# Designing an antibody Fv against ubiquitin-related modifier 1

The target is a ubiquitin-related modifier 1 homolog from Mesangiospermae.

Target sequence: MQLTLEFGGGLELLCDSVKSHNINVDPQDGEEQLTMKNLLSWVRTNVIKERPEMFMKGDSVRPGVLVLVNDTDWELSGQLETVLEEKDNVVFISTLHGG

Starting Fv: VH: EVQLVQSGAEVKKPGASVKVSCKASGYTFTRSYMHWVRQAPGQGLEWIGGILIVQDNPFYRRKFQGRVTMTADTSTSTVYMELSSLRSEDTAVYYCARGDIFRPLYFDYWGQGTLVTVSS VL: DVQVTQSPSSLSASVGDRVTITCRSSQSISYLLGDNLLSWYLHKPGKAPQLLIYEASNRESGVPDRFSGSGSGTDFTLTISSLQPEDFATYYCQQTDEESRTFGQGTKVEIK

The predicted pose of the binder on its target:
């Protein structure tokens, strides 16, 4: 499955300052679908080069990381259970909220 | 072309509230922040707060906490800022200013400004 | 909040002059984005502010190359290499941290 990943808000510094990644990730054996949980595990292992705690906490993104799938907040599609499809665009941005 | 168009000037009495609108066009509204910055007569720029549009998630400078409310309407690509319990010190030009989600620290496009006058 | 102080508060200069404006923050802001989280804005009476420089040294699209920014940590500089008549304005630096956006008090540049 071909996906595009985009990193922003300084998260790109965790992966050699590369903002956009074209990746190929398949569902795990015995699974028919690739979920965001599976993608996050793969990204942690294969894309994040340093300080993974600045990107993830447990099985999910760290609080304050915005996750968009095709410009839609992942909360609207099921967060970790979001099903990914061919050529989906996935965005991870560390948000900087005042206050 | 990115445009931010604000509502017109307002005259208010102390203790009232004011609601200023900012209509956005020319970009993906949900992939942005909208911030509000004001300038009182003879003073510099002062950041009030902002809202992360996609999450409908406002955040306010502590000074304004409890008096300001920021909301967004994605169906009309419009952000609103409401400031309550107005005082004469709130007389200012109020600007909306966009932050792109990939460059959230910087205000790259600004509205034309809205004069709010608070007087008895 | 971070305190941000500009210098000078005002200046007068002639067309063609080199102008330097400094901005100092009370502490260095260091985060995922580095320690160069400073931007510069131009503001003319009756007009909206305009972003000139972001991340201390990057010129925003459409900004003339006579404008340049430098610095890191707590000390930052905006330089106008050759003042033009349209450059009379008030200039603001803005420092950002996770909790606030702090503008300097402004520097008014008047053309003689």
């Amino acid at each position: 499955m071909q996906l595009t990943l985009e990193f922003g808000g300084g998260l790109e510094l965790l992966c050699d300052s590369v903002k956009s990644h074209n990746i190929n990730v398949d569902p795990q054996d015995g699974e028919e679908q690739l979920t965001m949980k599976n993608l996050l595990s793969w990204v942690r292992t294969n894309v994040i080069k340093e300080r993974p705690e600045m990107f993830m906490k447990g099985d999910s993104v760290r609080p304050g990381v915005l996750v968009l799938v095709n410009d839609t907040d992942w909360e609207l599609s099921g967060q970790l259970e979001t099903v990914l499809e061919e050529k989906d665009n996935v965005v991870f941005i560390s948000t900087l909220h005042g206050g | 072309e990115v445009q931010l168009v604000q509502s017109g000037a307002e005259v208010k009495k102390p203790g009232a509230s004011v609601k200023v609108s900012c209509k956005a066009s020319g970009y993906t509204f949900t992939r942005s922040y909208m911030h509000w910055v004001r300038q009182a007569p003879g003073q510099g720029l002062e950041w009030i707060g902002g809202i992360l549009i996609v999450q409908d998630n406002p955040f306010y400078r502590r000074k304004f906490q409890g008096r300001v409310t920021m909301t967004a309407d994605t169906s009309t690509s419009t952000v609103y800022m409401e400031l309550s319990s107005l005082r004469s010190e709130d007389t200012a030009v109020y600007y909306c200013a966009r932050g792109d989600i990939f460059r959230p620290l910087y205000f790259d496009y600004w509205g034309q400004g809205t004069l709010v006058t608070v007087s008895s | 909040d971070v305190q941000v102080t500009q210098s000078p508060s005002s200046l007068s200069a002639s067309v063609g002059d080199r102008v330097t404006i400094t901005c100092r923050s009370s502490q260095s802001i260091s985060y995922l984005l580095g320690d160069n989280l400073l931007s510069w804005y131009l503001h003319k009476p009756g007009k909206a502010p305009q972003l000139l420089i972001y991340e201390a040294s990057n010129r925003e699209s459409g900004v003339p190359d006579r404008f340049s920014g430098s610095g890191s940590g707590t000390d930052f500089t905006l330089t106008i290499s050759s003042l033009q008549p349209e450059d009379f304005a008030t200039y603001y630096c803005q420092q950002t941290d996770e909790e606030s956006r702090t503008f300097g008090q402004g520097t008014k540049v008047e053309i003689k």

All structures and binding effects here come from computation, not measurement.

## CDR-H3 and CDR-L1 around the target's glycine loop

Round 1 makes H:Phe102Leu, L:Gly34Ile and L:Leu37Ala (H: and L: mark the heavy and light chains, target residues have no prefix, and each chain is numbered sequentially). Only the phenylalanine has steady contacts, with Glu6, Val91 and Ile93. The set is predicted to be beneficial and becomes the parent. H:Leu102 stays against Glu6 and hydrogen-bonds through its backbone to Lys19, L:Ile34 meets Gly10, and H:Pro104 settles on Gly9. Glycines let side chains approach closely, so covering this loop probably helps.

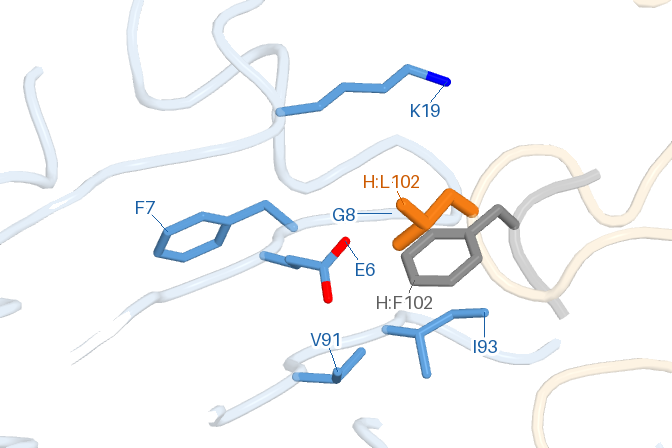
H:Phe102Leu near Glu6, Lys19, Val91 and Ile93, with the old side chain gray, the new one orange and target residues blue. These views use one predicted model apiece and draw its polar contacts as dashes; only those that persist from model to model count as bonds in the text.

Round 2 tries H:Val54Ile, H:Leu105Phe, L:Leu32Asn and L:Glu99Met. The valine rests on Leu66 and Leu68, while the others make glancing contact at most. Predicted affinity decreases. H:Ile54 trades Leu66 for Thr72, H:Phe105 reaches Gly9 and Leu96, and L:Asn32 hydrogen-bonds to Ser94 and the Thr95 backbone. These mostly added contacts do not explain the loss.

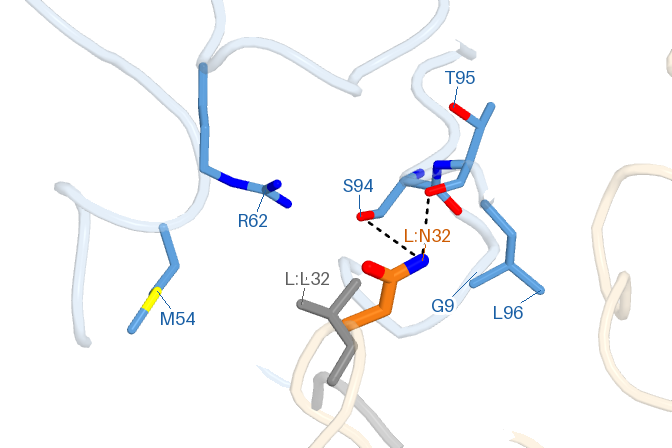
L:Leu32Asn beside Ser94, Thr95 and Leu96.

Round 3 combines H:Phe59Lys, H:Leu102Ile and L:Leu33Tyr. H:Phe59 lies against His97, H:Leu102 meets Glu6 and Lys19, and L:Leu33 nestles among Gly10, Leu11, Leu14 and Met54. The result is a large predicted loss. The lysine moves to Gly98 and Gly99, the isoleucine lacks the Lys19 bond, and the tyrosine lies on Arg51 and Met54, perhaps too bulky for leucine's hydrophobic niche.

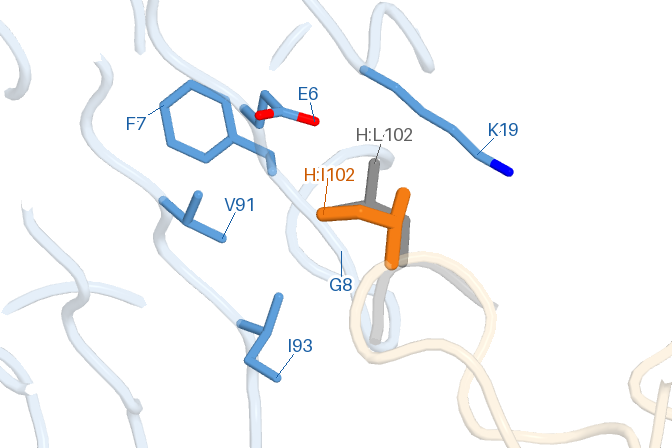
H:Leu102Ile with Glu6, Gly8 and Lys19.

Round 4 brings H:Arg31Lys, H:Tyr33Arg, L:Ile34Leu and L:Asp97Thr. H:Arg31 forms salt bridges with Glu6 and Asp71, L:Ile34 covers Gly10, and the other two graze the target's C-terminal tail. This design ranks far lower. H:Arg33 reaches Gly99 and L:Leu34 adds Leu13, but H:Lys31 pairs only with Asp71. Lysine's compact amine may be unable to span the acids as arginine's broad guanidinium does.

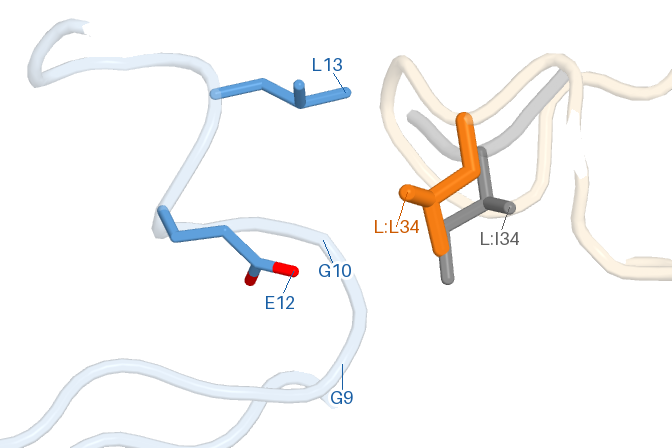
L:Ile34Leu beside Gly10 and Leu13.

Round 5 makes H:Thr28Arg, H:Arg31Ser, H:Asn57Ser and H:Leu102Pro. In the parent, H:Thr28 touches Asp71, H:Arg31 bridges Glu6 and Asp71, H:Asn57 bonds to the Gly98 backbone, and H:Leu102 meets Glu6 and Lys19. The changes are predicted to weaken binding greatly. No reliable complex emerges, so new contacts cannot be read. Losing the salt bridges is one plausible cause, and proline may also distort CDR-H3.

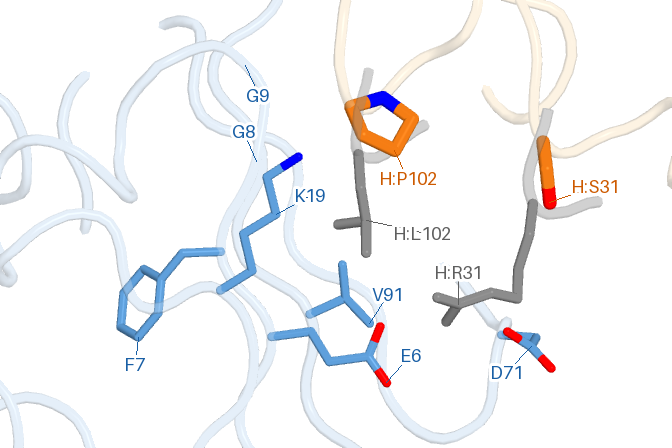
H:Leu102Pro and H:Arg31Ser with Glu6, Lys19 and Asp71.

## CDR-H2, the acidic patch and the target's tail

Round 6 introduces H:Gln55Arg, L:Asp97Asn, L:Glu98Gly and L:Arg101Trp. The glutamine lies on Leu66 and hydrogen-bonds to Asp73; L:Glu98 and L:Arg101 bond to His97, which L:Asp97 only brushes. Predicted affinity increases, and this design is the new parent. H:Arg55 keeps Leu66 and forms salt bridges with Asp73 and Glu75, while L:Trp101, H:Tyr33 and H:Pro104 gather around Leu96. Both charge pairing and burial of that leucine could contribute.

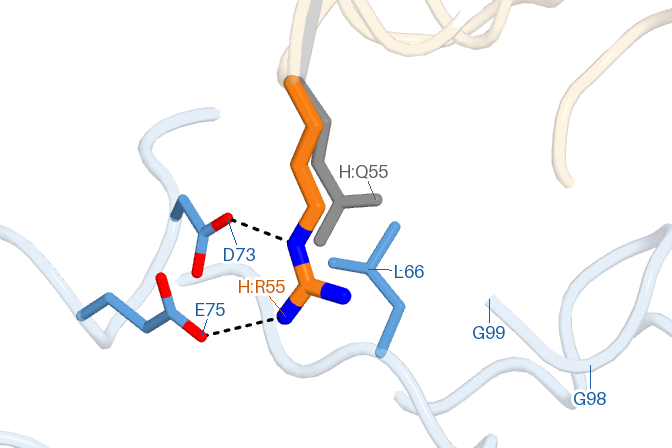
H:Gln55Arg with Leu66, Asp73 and Glu75.

Round 7 tests H:Arg31Asn, H:Arg55His and H:Phe59Asn. Between them the arginines engage Glu6, Asp71, Asp73 and Glu75, and the phenylalanine touches His97. The combination is predicted to be strongly deleterious. The Fv cannot be placed with confidence, plausibly because largely uncharged side chains now face those acids.

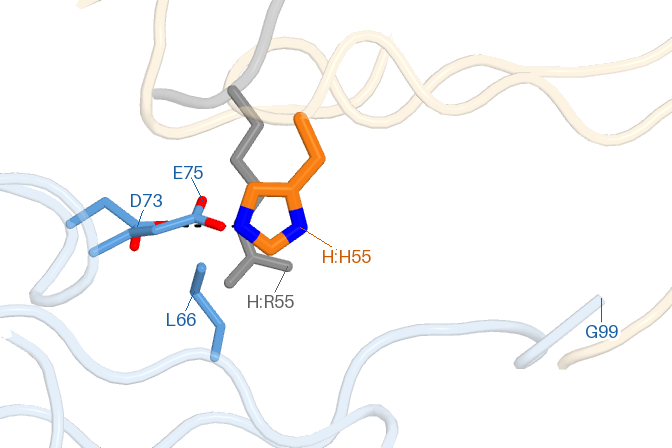
H:Arg55His near Leu66, Asp73 and Glu75.

Round 8 makes H:Tyr33Trp, H:Phe59Ser and H:Pro104Leu. The tyrosine holds Leu96 by packing and a bond to its backbone, the phenylalanine meets His97, and the proline touches Gly9 and Leu96. The variant ranks lower. None of the replacements makes firm contact, and L:Trp101 also loses Leu96, suggesting a looser hold on the tail.

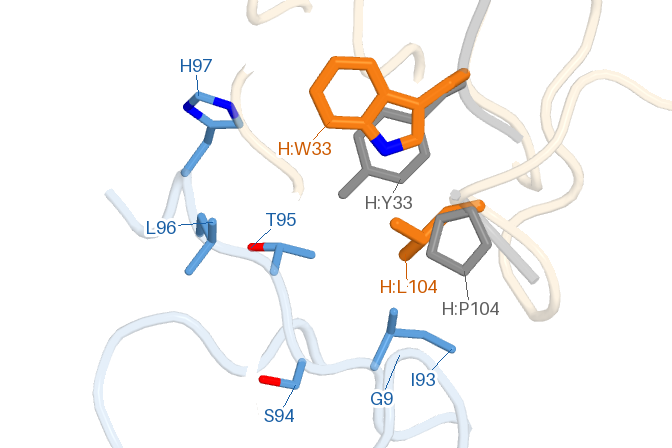
H:Pro104Leu and H:Tyr33Trp with Gly9, Leu96 and His97.

Round 9 tries H:Thr30Glu, H:Tyr33Phe and L:Leu32Gln. The threonine skims Asp71, the tyrosine holds Leu96, and the leucine sits against Gly10, Leu11 and Met54. The predicted effect is about neutral, so the parent stays. H:Glu30 and H:Phe33 touch the target only lightly, but L:Gln32 hydrogen-bonds to Arg62 and Ser94, and H:Arg55 and H:Asn57 bond to the tail backbone. New polar contacts may offset the lost packing.

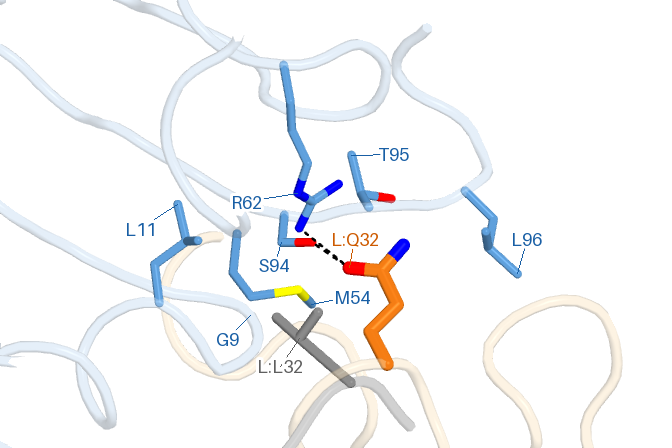
L:Leu32Gln among Leu11, Met54, Arg62 and Ser94.

Round 10 combines H:Val54Ala, H:Phe59Leu and H:Pro104Gly. The valine covers Leu66 and Leu68, the phenylalanine His97, and the proline Gly9 and Leu96. Predicted affinity decreases sharply. H:Leu59 still reaches His97, but H:Ala54 gives up Leu68 and H:Gly104 merely grazes Leu96. Smaller side chains probably leave gaps, and glycine may make CDR-H3 too flexible.

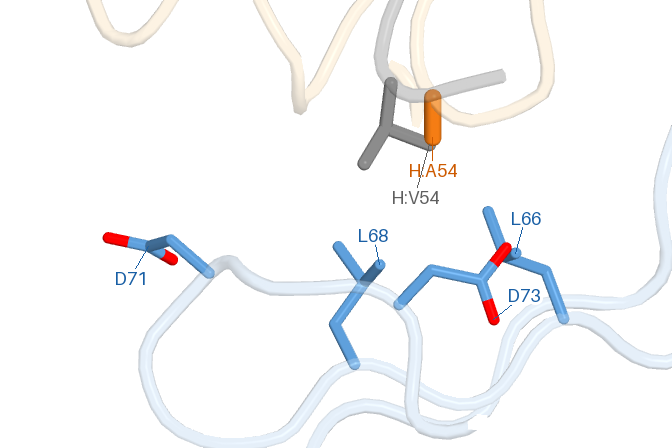
H:Val54Ala beside Leu66 and Leu68.

## The rim near Lys19 and Gly10

Round 11 makes H:Arg103Ser, H:Leu105Thr and L:Glu99Asp. The arginine and leucine only brush Lys19 and Leu96, respectively, while the glutamate lies against His97 and bonds to it through its backbone. This is a predicted gain, and the changes carry forward. H:Ser103 hydrogen-bonds to Lys19, and the other two have no steady contact. H:Tyr33 shifts its bond to Thr95, and H:Arg55 adds Gly98. Removing a positive charge beside Lys19 may help, though the rearranged tail could matter as much.

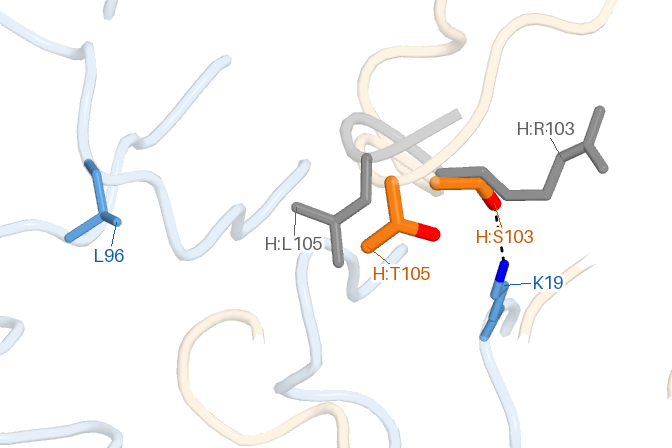
H:Arg103Ser and H:Leu105Thr with Lys19 and Leu96.

Round 12 introduces H:Ile101Tyr, L:Leu33Trp and L:Ile34Phe. H:Ile101 rests on Ile93, and the light-chain pair covers Gly9, Gly10, Leu14 and Met54. A large predicted loss follows. With no trustworthy model of the complex, one can only suspect that the aromatic rings crowd these sites.

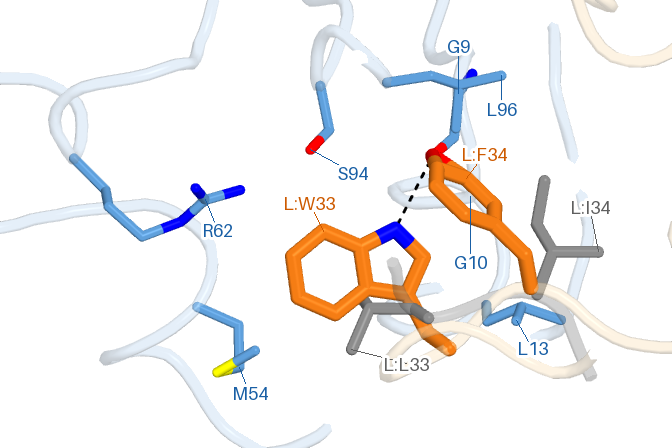
L:Leu33Trp and L:Ile34Phe near Gly9, Gly10 and Met54.

## The target's sheet and adjoining tail

Round 13 tests H:Tyr33Thr, H:Leu52Phe, H:Arg55Leu and L:Trp101Tyr. The tyrosine and tryptophan contact His97, the leucine skims Leu66 and the tail, and the arginine engages Leu66, Asp73, Glu75 and Gly98. The design ranks much lower. H:Phe52 and H:Leu55 both lie on Leu66, but the salt bridges at H:55 vanish, and H:Thr33 and L:Tyr101 lose the tail. The added packing apparently cannot compensate.

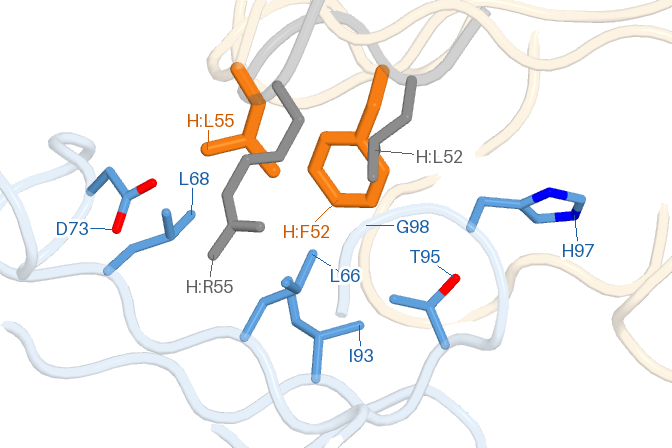
H:Arg55Leu and H:Leu52Phe with Leu66, Asp73 and Gly98.

Round 14 brings H:Tyr33Leu, H:Arg55Tyr and L:Leu32Val. The parent's tyrosine bonds to Thr95, its arginine pairs with Asp73 and Glu75, and its leucine runs along Ser94 to Leu96. Binding is predicted to weaken markedly. H:Leu33 moves to Leu96, L:Val32 keeps only Ser94, and CDR-L3 loses contacts with His97. H:Tyr55 hydrogen-bonds to Asp73, probably a poor substitute for a positive charge.

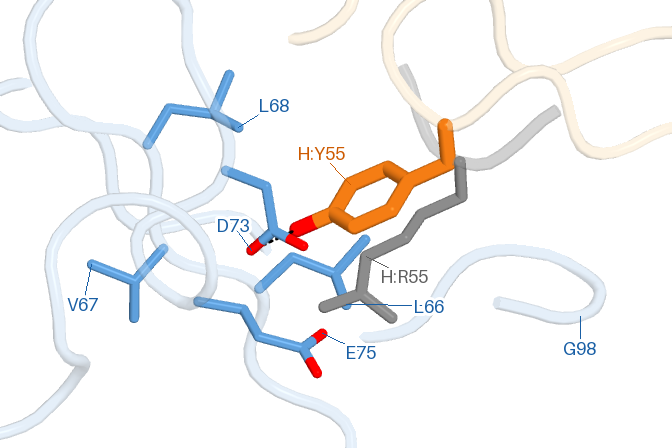
H:Arg55Tyr beside Leu66, Asp73 and Glu75.

Round 15 joins H:Asn57Lys with two reversions, H:Arg55Gln and H:Leu102Phe. The asparagine bonds to the His97 backbone, the arginine holds its acids, and the leucine meets Glu6, Gly8 and Gly9. The set is predicted to be deleterious. H:Phe102 spreads onto Phe7, Val91 and Ile93, but H:Gln55 forms no salt bridge and H:Lys57 simply leans on His97. Bonds to Thr95 and Lys19 also disappear, so polar losses seem to outweigh the extra packing.

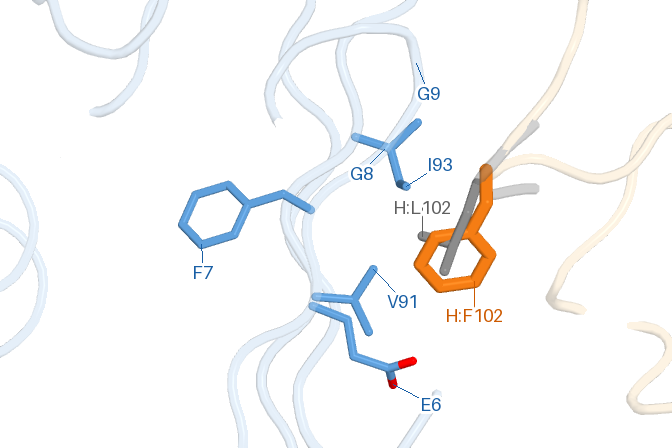
H:Leu102Phe with Glu6, Phe7, Val91 and Ile93.

Round 16 makes H:Leu102His, L:Ile34Thr, L:Gly98Leu and L:Trp101Thr. The first two positions cover the glycine loop, and the other two contact His97. Predicted affinity decreases steeply. H:His102 hydrogen-bonds to Glu6 and L:Leu98 keeps a backbone bond to His97, but both threonines lose their predecessors' packing. That missing nonpolar cover is a likely cause.

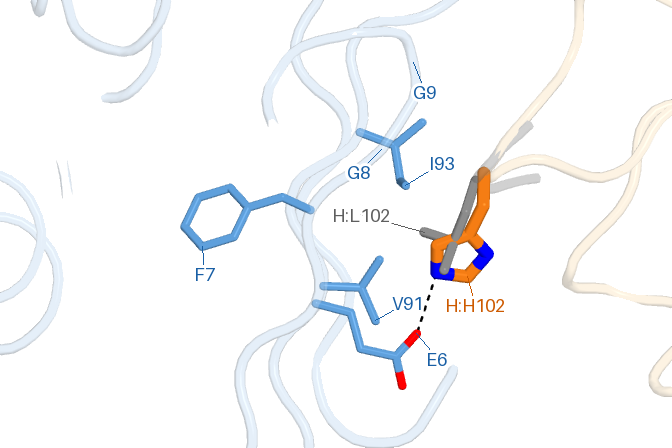
H:Leu102His near Glu6, Gly9 and Ile93.

## The whole interface

The best design is that of round 11, which also carries the changes from rounds 1 and 6 and ranks far higher than the start.

Final Fv: VH: EVQLVQSGAEVKKPGASVKVSCKASGYTFTRSYMHWVRQAPGQGLEWIGGILIVRDNPFYRRKFQGRVTMTADTSTSTVYMELSSLRSEDTAVYYCARGDILSPTYFDYWGQGTLVTVSS VL: DVQVTQSPSSLSASVGDRVTITCRSSQSISYLLIDNALSWYLHKPGKAPQLLIYEASNRESGVPDRFSGSGSGTDFTLTISSLQPEDFATYYCQQTNGDSWTFGQGTKVEIK

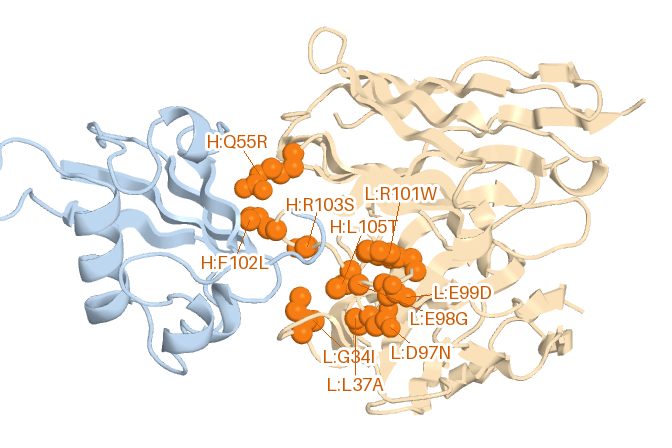
The final complex, with the target pale blue, the binder pale orange and side chains that differ from the start as orange spheres.

This interface is modelled with confidence, but the changes always come in groups, so preferences at single positions remain inferences.

The predictions favor arginines facing the target's acids: H:Arg31 for Glu6 and Asp71, and H:Arg55 for Asp73 and Glu75. Every design that replaces either ranks lower. They also favor moderately sized aliphatic residues, with H:Val54 on Leu68, H:Ile101 on Ile93, and H:Leu102, H:Pro104, L:Leu33 and L:Ile34 around the glycine loop. Aromatics appear best suited to the tail, where H:Tyr33, H:Phe59 and L:Trp101 surround His97, while small, polar H:Ser103 suits Lys19.

The predictions argue against neutralizing the arginines, putting bulky rings at L:33 or L:34, replacing H:Pro104, and trimming the side chains that enclose the tail.